# Tuning a nanobody against a phage tail assembly chaperone

The target is the tail assembly chaperone protein from unclassified Schitoviridae.

Target sequence: MTSIKAPVKRKHFRFWAGEVTMVIDGGNGELAPLTVKTNCMTVVGDKDKLLPNDIAKAQQTLQVTVYKTMGDEFSKVKDVIAVTILFSTYMGYLSDEELKITTQQQEVEAKEPPAAANDPYSK

Starting nanobody, numbered sequentially along the chain: QLQLVESGGGLVQAGGSMRLSCAASGTFYFLTMGWHRQAPGKQRELVAKINILITIYDDSVKGRFTISRDNTKNTVYLQMNSLKVEDTAVYYCAARLGSDNSTEYWGQGTQVTVSS

The predicted pose of the binder on its target:
Amino acid sequence: MTSIKAPVKRKHFRFWAGEVTMVIDGGNGELAPLTVKTNCMTVVGDKDKLLPNDIAKAQQTLQVTVYKTMGDEFSKVKDVIAVTILFSTYMGYLSDEELKITTQQQEVEAKEPPAAANDPYSK
Amino acid sequence: QLQLVESGGGLVQAGGSMRLSCAASGTFYFLTMGWHRQAPGKQRELVAKINILITIYDDSVKGRFTISRDNTKNTVYLQMNSLKVEDTAVYYCAARLGSDNSTEYWGQGTQVTVSS
Repeated sequence: MTSIKAPVKRKHFRFWAGEVTMVIDGGNGELAPLTVKTNCMTVVGDKDKLLPNDIAKAQQTLQVTVYKTMGDEFSKVKDVIAVTILFSTYMGYLSDEELKITTQQQEVEAKEPPAAANDPYSK
Repeated sequence: QLQLVESGGGLVQAGGSMRLSCAASGTFYFLTMGWHRQAPGKQRELVAKINILITIYDDSVKGRFTISRDNTKNTVYLQMNSLKVEDTAVYYCAARLGSDNSTEYWGQGTQVTVSS
């Protein structure tokens, strides 16, 4: 970044992983279930308390994330029949910039191959 | 206890309009809310349902009926325009929780009668 701006506001972020189960048109009028696992982050009001609206926002955000991921394939979806939260954890009191940098680093880092564990010259 | 309370039914002349409302008790977030109807001698059929991503209408009501939802009041509405005699039925509010895809919750129903 080329300049320093005024301090940005920080928010409590929470990570959520879950599944969205849908009914899709599989072709020839056949309906089939499709379950998509995904994750999201939401802003919450408190690091220690989860309110019913926080859970509802997470479920809505998981659905929107699946929608965006599916793109044009979403036209095949005929129903959304379940949203299951599988995991959740508090992420921290973060700015949007801090959150994006952390997430981007996790996505961009390539897995290093394991070091050659069986080096024939080590004993 | 979870309850769905319907209102807005009654008698209307063909070509007229009517708005049904259904309020859910408590703070539950429903994945889907909607309306079904049952005419005398017929099976209950879907009229419309609404989820954050999709809105579904039976073909017989497309262009005439509009479903909408107010999540702040946990309430679903059905605006029915250009009513026909064949729309006469008991209309039931239905809702599904996101965590249990096998369970639908139902209201007691409200009669809609369309006279010619």

All structures and binding effects described here are computed predictions, not measurements.

## CDR2 between the target's helices and strand

The first design combines p.Thr32Val in CDR1 with p.Asn51Asp in CDR2. The nanobody's Thr32 only grazes target Val80, while its Asn51 rests against that valine and hydrogen-bonds to target Gln63. The pair is predicted to diminish binding, so the starting nanobody remains the template, the best design so far on which each new one is built. Asp51 bonds to target Gln63 and Tyr67, but the nanobody shifts, and its Ile54 and Ile56 leave target Asp79. The added negative charge may be unwelcome near that aspartate, although either substitution could be responsible.

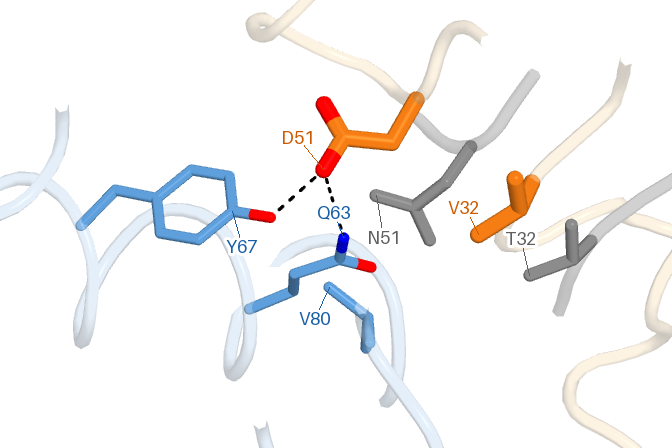
Substitutions p.Thr32Val and p.Asn51Asp near target Gln63, Tyr67 and Val80, with old side chains in gray, new ones in orange and target residues in blue. Throughout, dashed lines are the polar contacts of just the one model drawn; the text follows the consensus of the predictions, so the two can differ.

Further along CDR2, p.Ile54Tyr replaces an isoleucine lying against target Phe74 and Asp79. It is predicted to be very harmful. No reliable binding geometry emerges, perhaps because a rigid aromatic ring needs more room than this site offers.

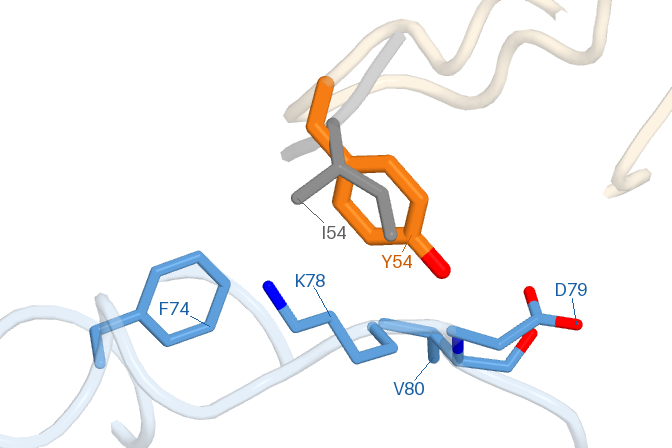
The p.Ile54Tyr variant overlaid on the template's pose, beside target Phe74, Lys78, Asp79 and Val80.

With p.Asn51Phe, a large hydrophobic ring takes the place of the amide that bonds to target Gln63 and touches Val80. This is predicted to diminish binding sharply, and the nanobody's placement becomes uncertain. Phenylalanine cannot supply the side-chain hydrogen bond and probably crowds its neighbors.

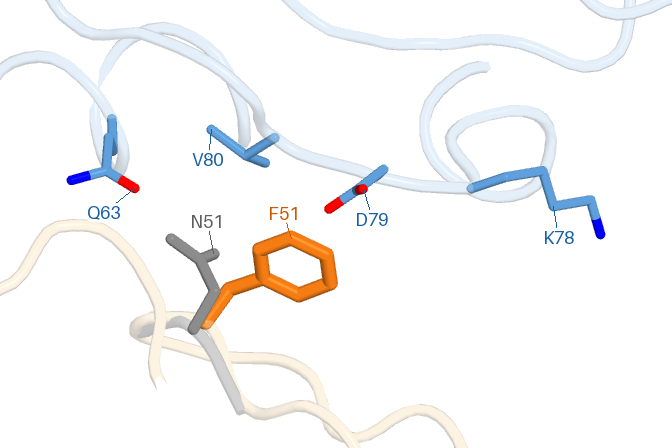
The p.Asn51Phe variant overlaid on the template's pose, with target Gln63, Lys78, Asp79 and Val80.

Another design pairs p.Asn51Asp with p.Ile52Val, altering both that asparagine and the adjacent isoleucine, which leans on target Gln60 and Gln63. Together they are predicted to be harmful. Without a dependable structure, the cost of the new charge cannot be separated from that of the shorter side chain.

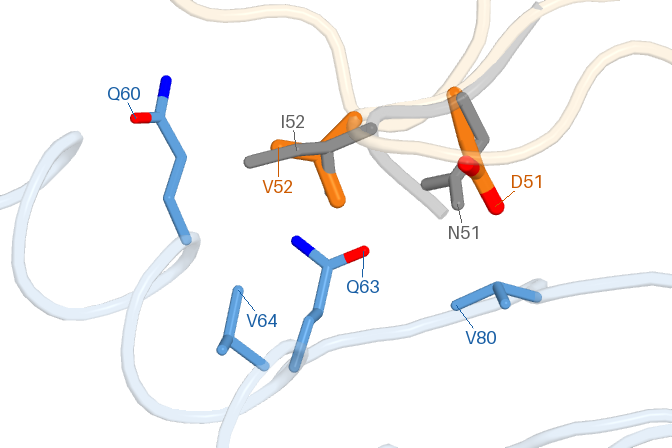
Substitutions p.Asn51Asp and p.Ile52Val overlaid on the template's pose, near target Gln60, Gln63, Val64 and Val80.

The same isoleucine, with its contacts to target Gln60 and Gln63, changes alone in p.Ile52Pro. Proline is predicted to diminish binding greatly, and no trustworthy pose results. Its ring restricts the backbone and removes an amide hydrogen, which may distort CDR2 as well as sacrificing the isoleucine's packing.

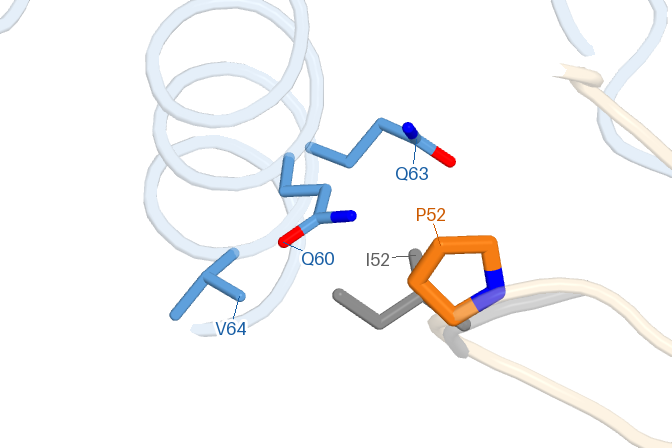
The p.Ile52Pro variant overlaid on the template's pose, facing target Gln60, Gln63 and Val64.

Next door, p.Leu53Val shortens a leucine that sits against target Gln63, Tyr67 and Phe74. The substitution is predicted to boost binding, and this design becomes the template. Val53 keeps those partners and adds target Val64. As the nanobody resettles, its Tyr29 gains contact with target Gln59 and a hydrogen bond to Gln63, while its Ile56 moves from target Asp79 to Lys78. A more compact hydrophobic side chain plausibly lets the loop nestle closer to the helical surface.

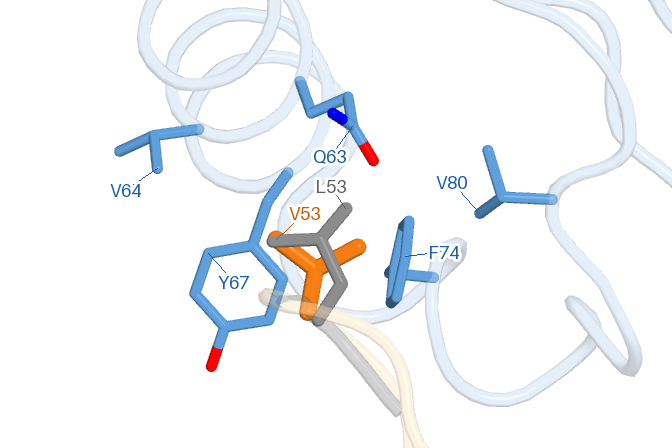
Substitution p.Leu53Val among target Gln63, Val64, Tyr67, Phe74 and Val80.

## CDR1 and the edge of CDR2

In the new template, the nanobody's Tyr29 lies along target Ala56, Gln59 and Gln60 and bonds to Gln63. Trimming it with p.Tyr29Val is predicted to be harmful. Val29 retains only target Ala56, and although the nanobody's Leu31 picks up target Val83, that apparently does not replace the ring's broad coverage of the helix.

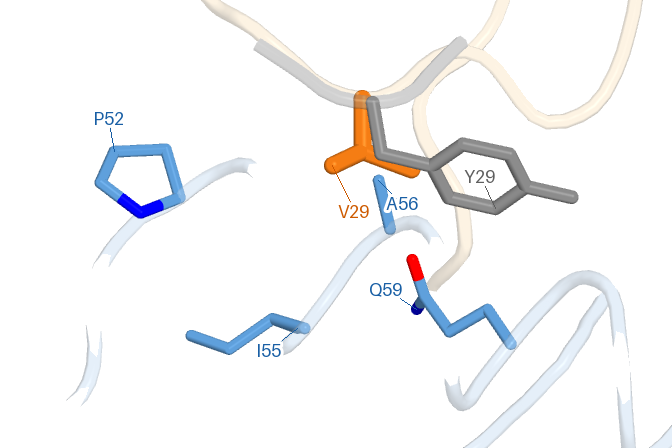
Substitution p.Tyr29Val near target Pro52, Ile55, Ala56 and Gln59, with the template overlaid on the new pose.

At the start of CDR2, p.Lys49Asn removes the lysine that forms a salt bridge with target Asp79. The change is predicted to diminish binding. Short, neutral Asn49 finds no lasting partner. In the shifted complex, the nanobody's Arg96 pairs with target Asp79 and touches Ile81, which suggests that a salt bridge from another position is not an equal substitute.

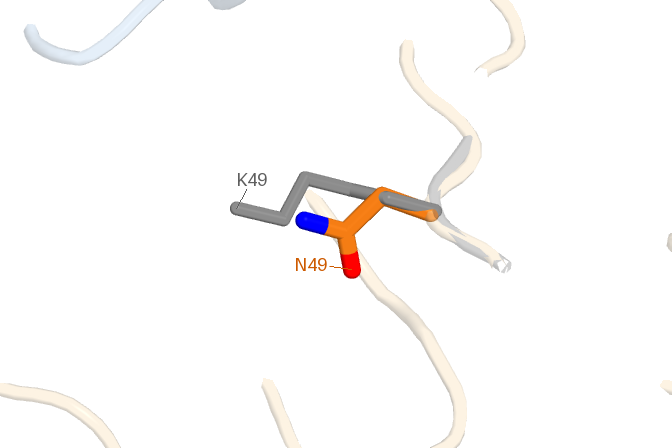
Substitution p.Lys49Asn with the template overlaid on the new pose and no target residue near enough to draw.

The next design joins p.Leu31Tyr to p.Ile54Leu. In CDR1, Leu31 covers Val80, Ile81 and Ala82 on the target's strand, while Ile54 in CDR2 now touches target Val77 and Lys78. The combination is predicted to be very harmful and yields no reliable pose. Tyrosine may be too bulky for the hydrophobic strand patch, but leucine's different branching at position 54 could also matter.

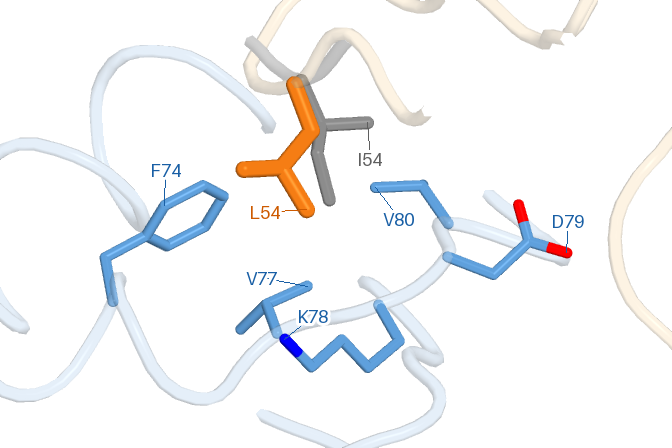
Substitution p.Ile54Leu overlaid on the template's pose, near target Phe74, Val77, Lys78 and Asp79.

Substitution p.Tyr29Thr keeps a hydroxyl group but drops the ring that stretches from target Ala56 toward Gln63. It is predicted to diminish binding. Like valine, Thr29 reaches only target Ala56, and the nanobody's Asn51 also slips off target Val80. A hydroxyl on so short a side chain seems unable to stand in for tyrosine.

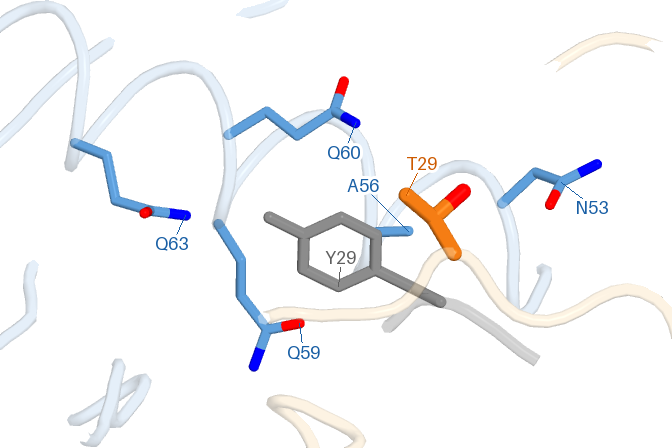
Substitution p.Tyr29Thr beside target Asn53, Ala56, Gln59, Gln60 and Gln63.

With p.Leu31Val, the leucine spanning target Val80 to Ala82 becomes shorter but stays hydrophobic. This is predicted to be harmful. Val31 leaves the strand for target Gln59, and the nanobody's Tyr29 switches its hydrogen bond from target Gln63 to Gln60. Leucine's length probably helps CDR1 reach strand and helix together.

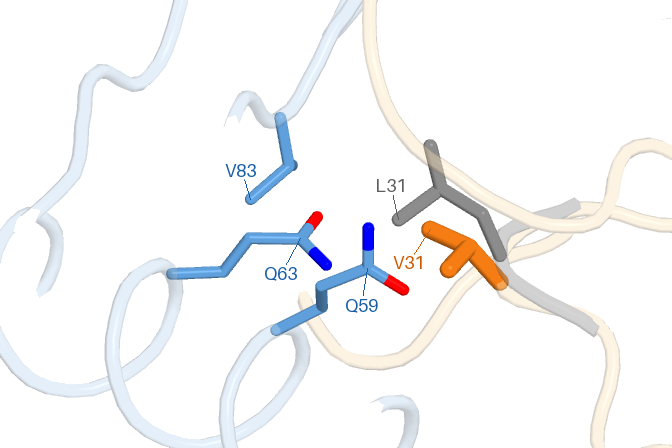
Substitution p.Leu31Val near target Gln59, Gln63 and Val83, with the template overlaid on the new pose.

Substitution p.Tyr29Trp enlarges the aromatic side chain lying over target Ala56, Gln59 and Gln60. Tryptophan is predicted to diminish binding. It moves onto target Lys57, while the nanobody's Phe30 comes against target Asn53, Ala56 and Lys57. Contacts are lost in both CDR2 and CDR3, so the larger ring may fit only at the expense of the other loops.

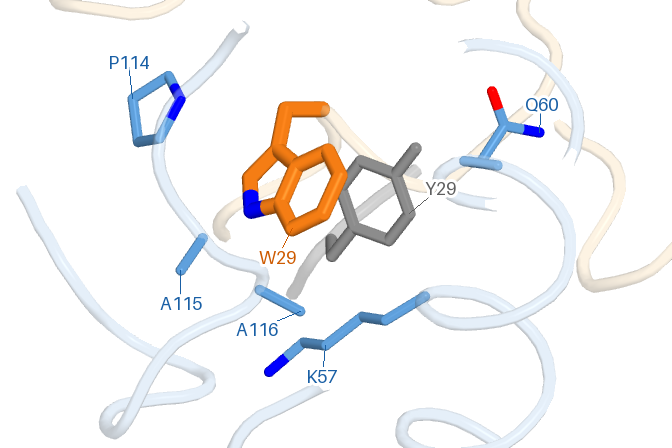
Substitution p.Tyr29Trp near target Lys57, Gln60 and Pro114 to Ala116, with the template overlaid on the new pose.

## The loops around the glutamine-rich helix

One design combines p.Leu31Phe, at the leucine on the target's strand, with p.Gly98Asp, at a CDR3 glycine whose backbone bonds to target Gln59. It is predicted to diminish binding severely. Asp98 adds hydrogen bonds to target Gln60, Gln63 and the Val83 backbone, but Phe31 abandons the strand for target Pro52, Asn53 and Ala56. The nanobody's Tyr29 also loses its former packing on the helix. Whichever substitution drives the rearrangement, the new hydrogen bonds apparently do not repay the lost packing.

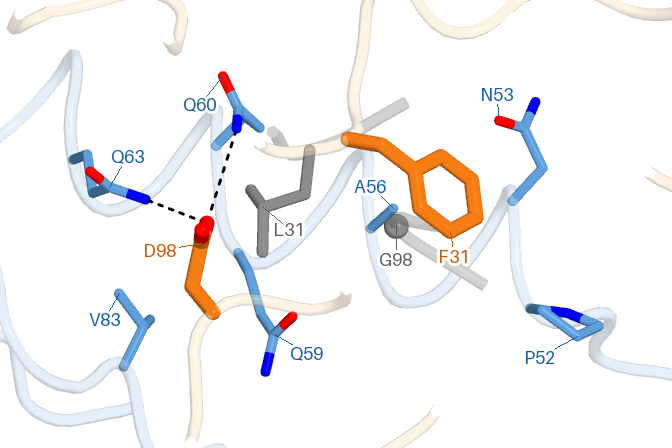
Substitutions p.Leu31Phe and p.Gly98Asp near target Pro52, Asn53, Ala56, Gln59, Gln60, Gln63 and Val83, with the template overlaid on the new pose.

Next come p.Ile52Leu and p.Ser99Gly. The template's Ile52 fits against target Gln60, Gln63 and Val64, whereas its Ser99 just brushes target Gln59. This pair is predicted to be very harmful. Leu52 loses target Gln63, Gly99 skims the strand, and the nanobody's Phe30 moves onto the helix as Tyr29 gives up its packing there. Altered branching in CDR2, a more flexible CDR3, or both could be the cause.

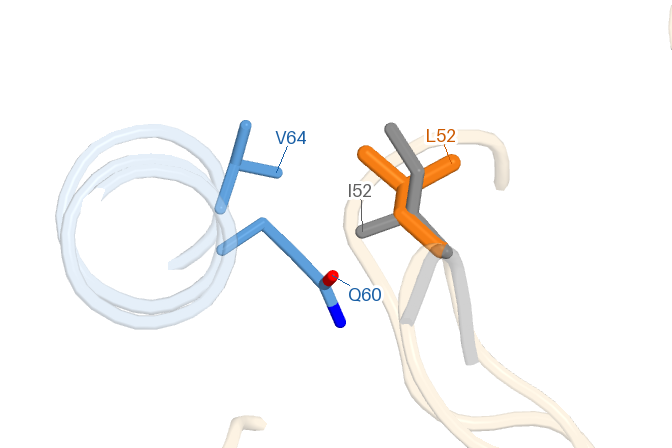
Substitution p.Ile52Leu beside target Gln60 and Val64, with the template overlaid on the new pose.

On its own, p.Ile52Gln puts a polar amide where isoleucine meets target Gln60, Gln63 and Val64. It is predicted to diminish binding strongly. Gln52 holds on to target Gln60 alone, and the nanobody's Tyr29 loses its bond to target Gln63. Despite the surrounding glutamines, this spot seems to prefer a hydrophobic side chain of isoleucine's particular shape.

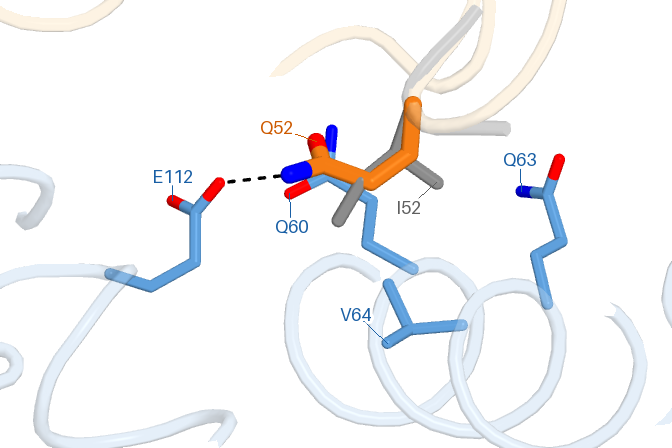
Substitution p.Ile52Gln near target Gln60, Gln63, Val64 and Glu112, with the template overlaid on the new pose.

## CDR3 and CDR1 across helix and strand

In the design carrying p.Tyr29Phe and p.Asn101Pro, Tyr29 gives up the hydroxyl that bonds to target Gln63, and CDR3 gives up an asparagine that touches target Ala82 and bonds to the Val83 backbone. The result is predicted to be very harmful, with no dependable structure. Each substitution removes a hydrogen-bonding group, and proline may also bend CDR3, so neither can be singled out.

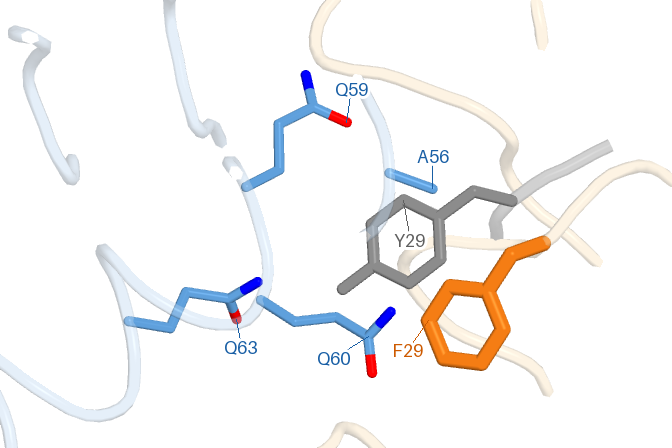
Substitution p.Tyr29Phe beside target Ala56, Gln59, Gln60 and Gln63.

Substitution p.Gly98Leu adds a hydrophobic side chain where glycine offers only a backbone hydrogen bond to target Gln59. It is predicted to be helpful and joins Val53 in the template. Leu98 preserves that bond and settles against target Ala56 and Gln59. The nanobody's Tyr29 slides to target Pro52 and Asn53, releasing Gln59, Gln60 and its bond to Gln63, so that bond is evidently dispensable here. Leucine probably compensates by covering part of the helix that tyrosine vacates.

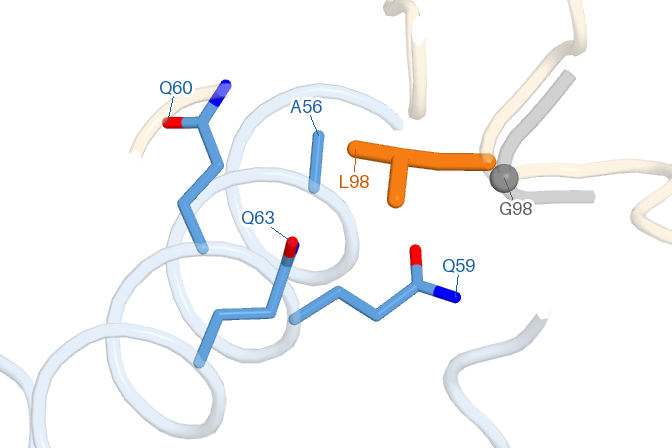
Substitution p.Gly98Leu next to target Ala56, Gln59, Gln60 and Gln63.

On this template, p.Ile50Leu changes a CDR2 residue with no persistent target contact, and p.Asn101Gln lengthens the amide that meets target Ala82 and the Val83 backbone. The pair is predicted to boost binding, and both are carried forward. Leu50 still has no steady partner, while Gln101 keeps the bond to target Val83 but leaves Ala82. The nanobody's Tyr29 also lets go of target Pro52. These contacts do not explain the gain, and neither substitution can be credited alone.

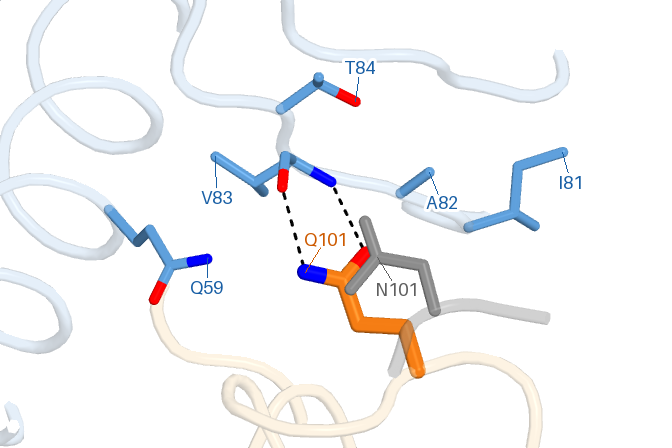
Substitution p.Asn101Gln near target Gln59, Ile81, Ala82, Val83 and Thr84.

Back in CDR1, p.Thr32Ile replaces the small polar residue that lightly touches target Val80 with a larger hydrophobic one. It is predicted to diminish binding greatly. Ile32 makes no stable target contact, and the nanobody's Asn51 loses its packing against target Val80. So small a change in contacts hardly accounts for the effect, though threonine may help support the neighboring loops.

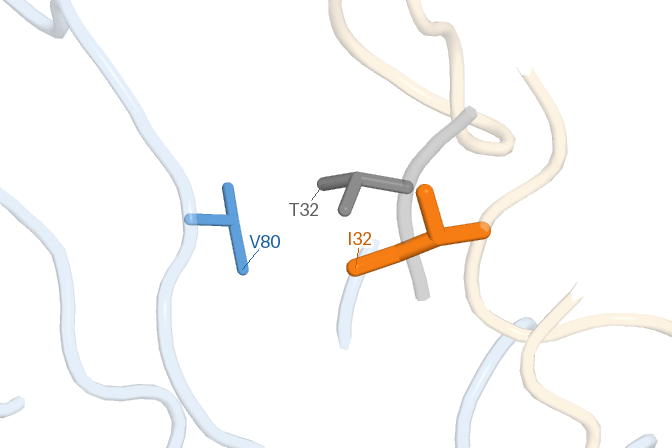
Substitution p.Thr32Ile beside target Val80.

## The whole interface

The best design overall carries p.Ile50Leu, p.Leu53Val, p.Gly98Leu and p.Asn101Gln. Together they are predicted to boost binding greatly over the starting nanobody, and the interface is modelled with confidence.

Its sequence: QLQLVESGGGLVQAGGSMRLSCAASGTFYFLTMGWHRQAPGKQRELVAKLNIVITIYDDSVKGRFTISRDNTKNTVYLQMNSLKVEDTAVYYCAARLLSDQSTEYWGQGTQVTVSS

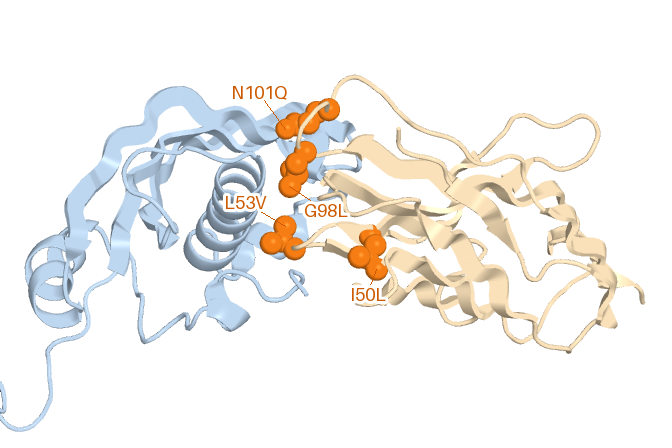
The final complex, with the target in pale blue, the nanobody in pale orange and side chains that differ from the start as orange spheres.

The predictions favor a binder that covers the target's helical face and the adjacent strand together. On the helical side, they favor closely fitting aliphatic side chains: Ile52 against target Gln60, Gln63 and Val64, compact Val53 reaching target Tyr67 and Phe74, and Leu98 over target Ala56 and Gln59. The nanobody's small, neutral Asn51 bonds to target Gln63. Its Tyr29, preferred to both smaller and larger replacements, ends up on target Ala56 and bonded to Asn53.

Along the strand, the predictions favor leucine at binder position 31 against target Ile81, and isoleucines at 54 and 56 over target Val77 to Asp79. Polar anchors complete this side, with positively charged Lys49 pairing with target Asp79 and the Gln101 amide bonding to the target's Val83 backbone.

The modelled results argue against aromatic rings at binder positions 51 and 54, proline or glutamine at 52, shortening Leu31, removing the Lys49 charge and enlarging Thr32. Aromatics at 31, aspartate at 51 or 98 and proline at 101 also look unfavorable, although each appears only alongside another substitution.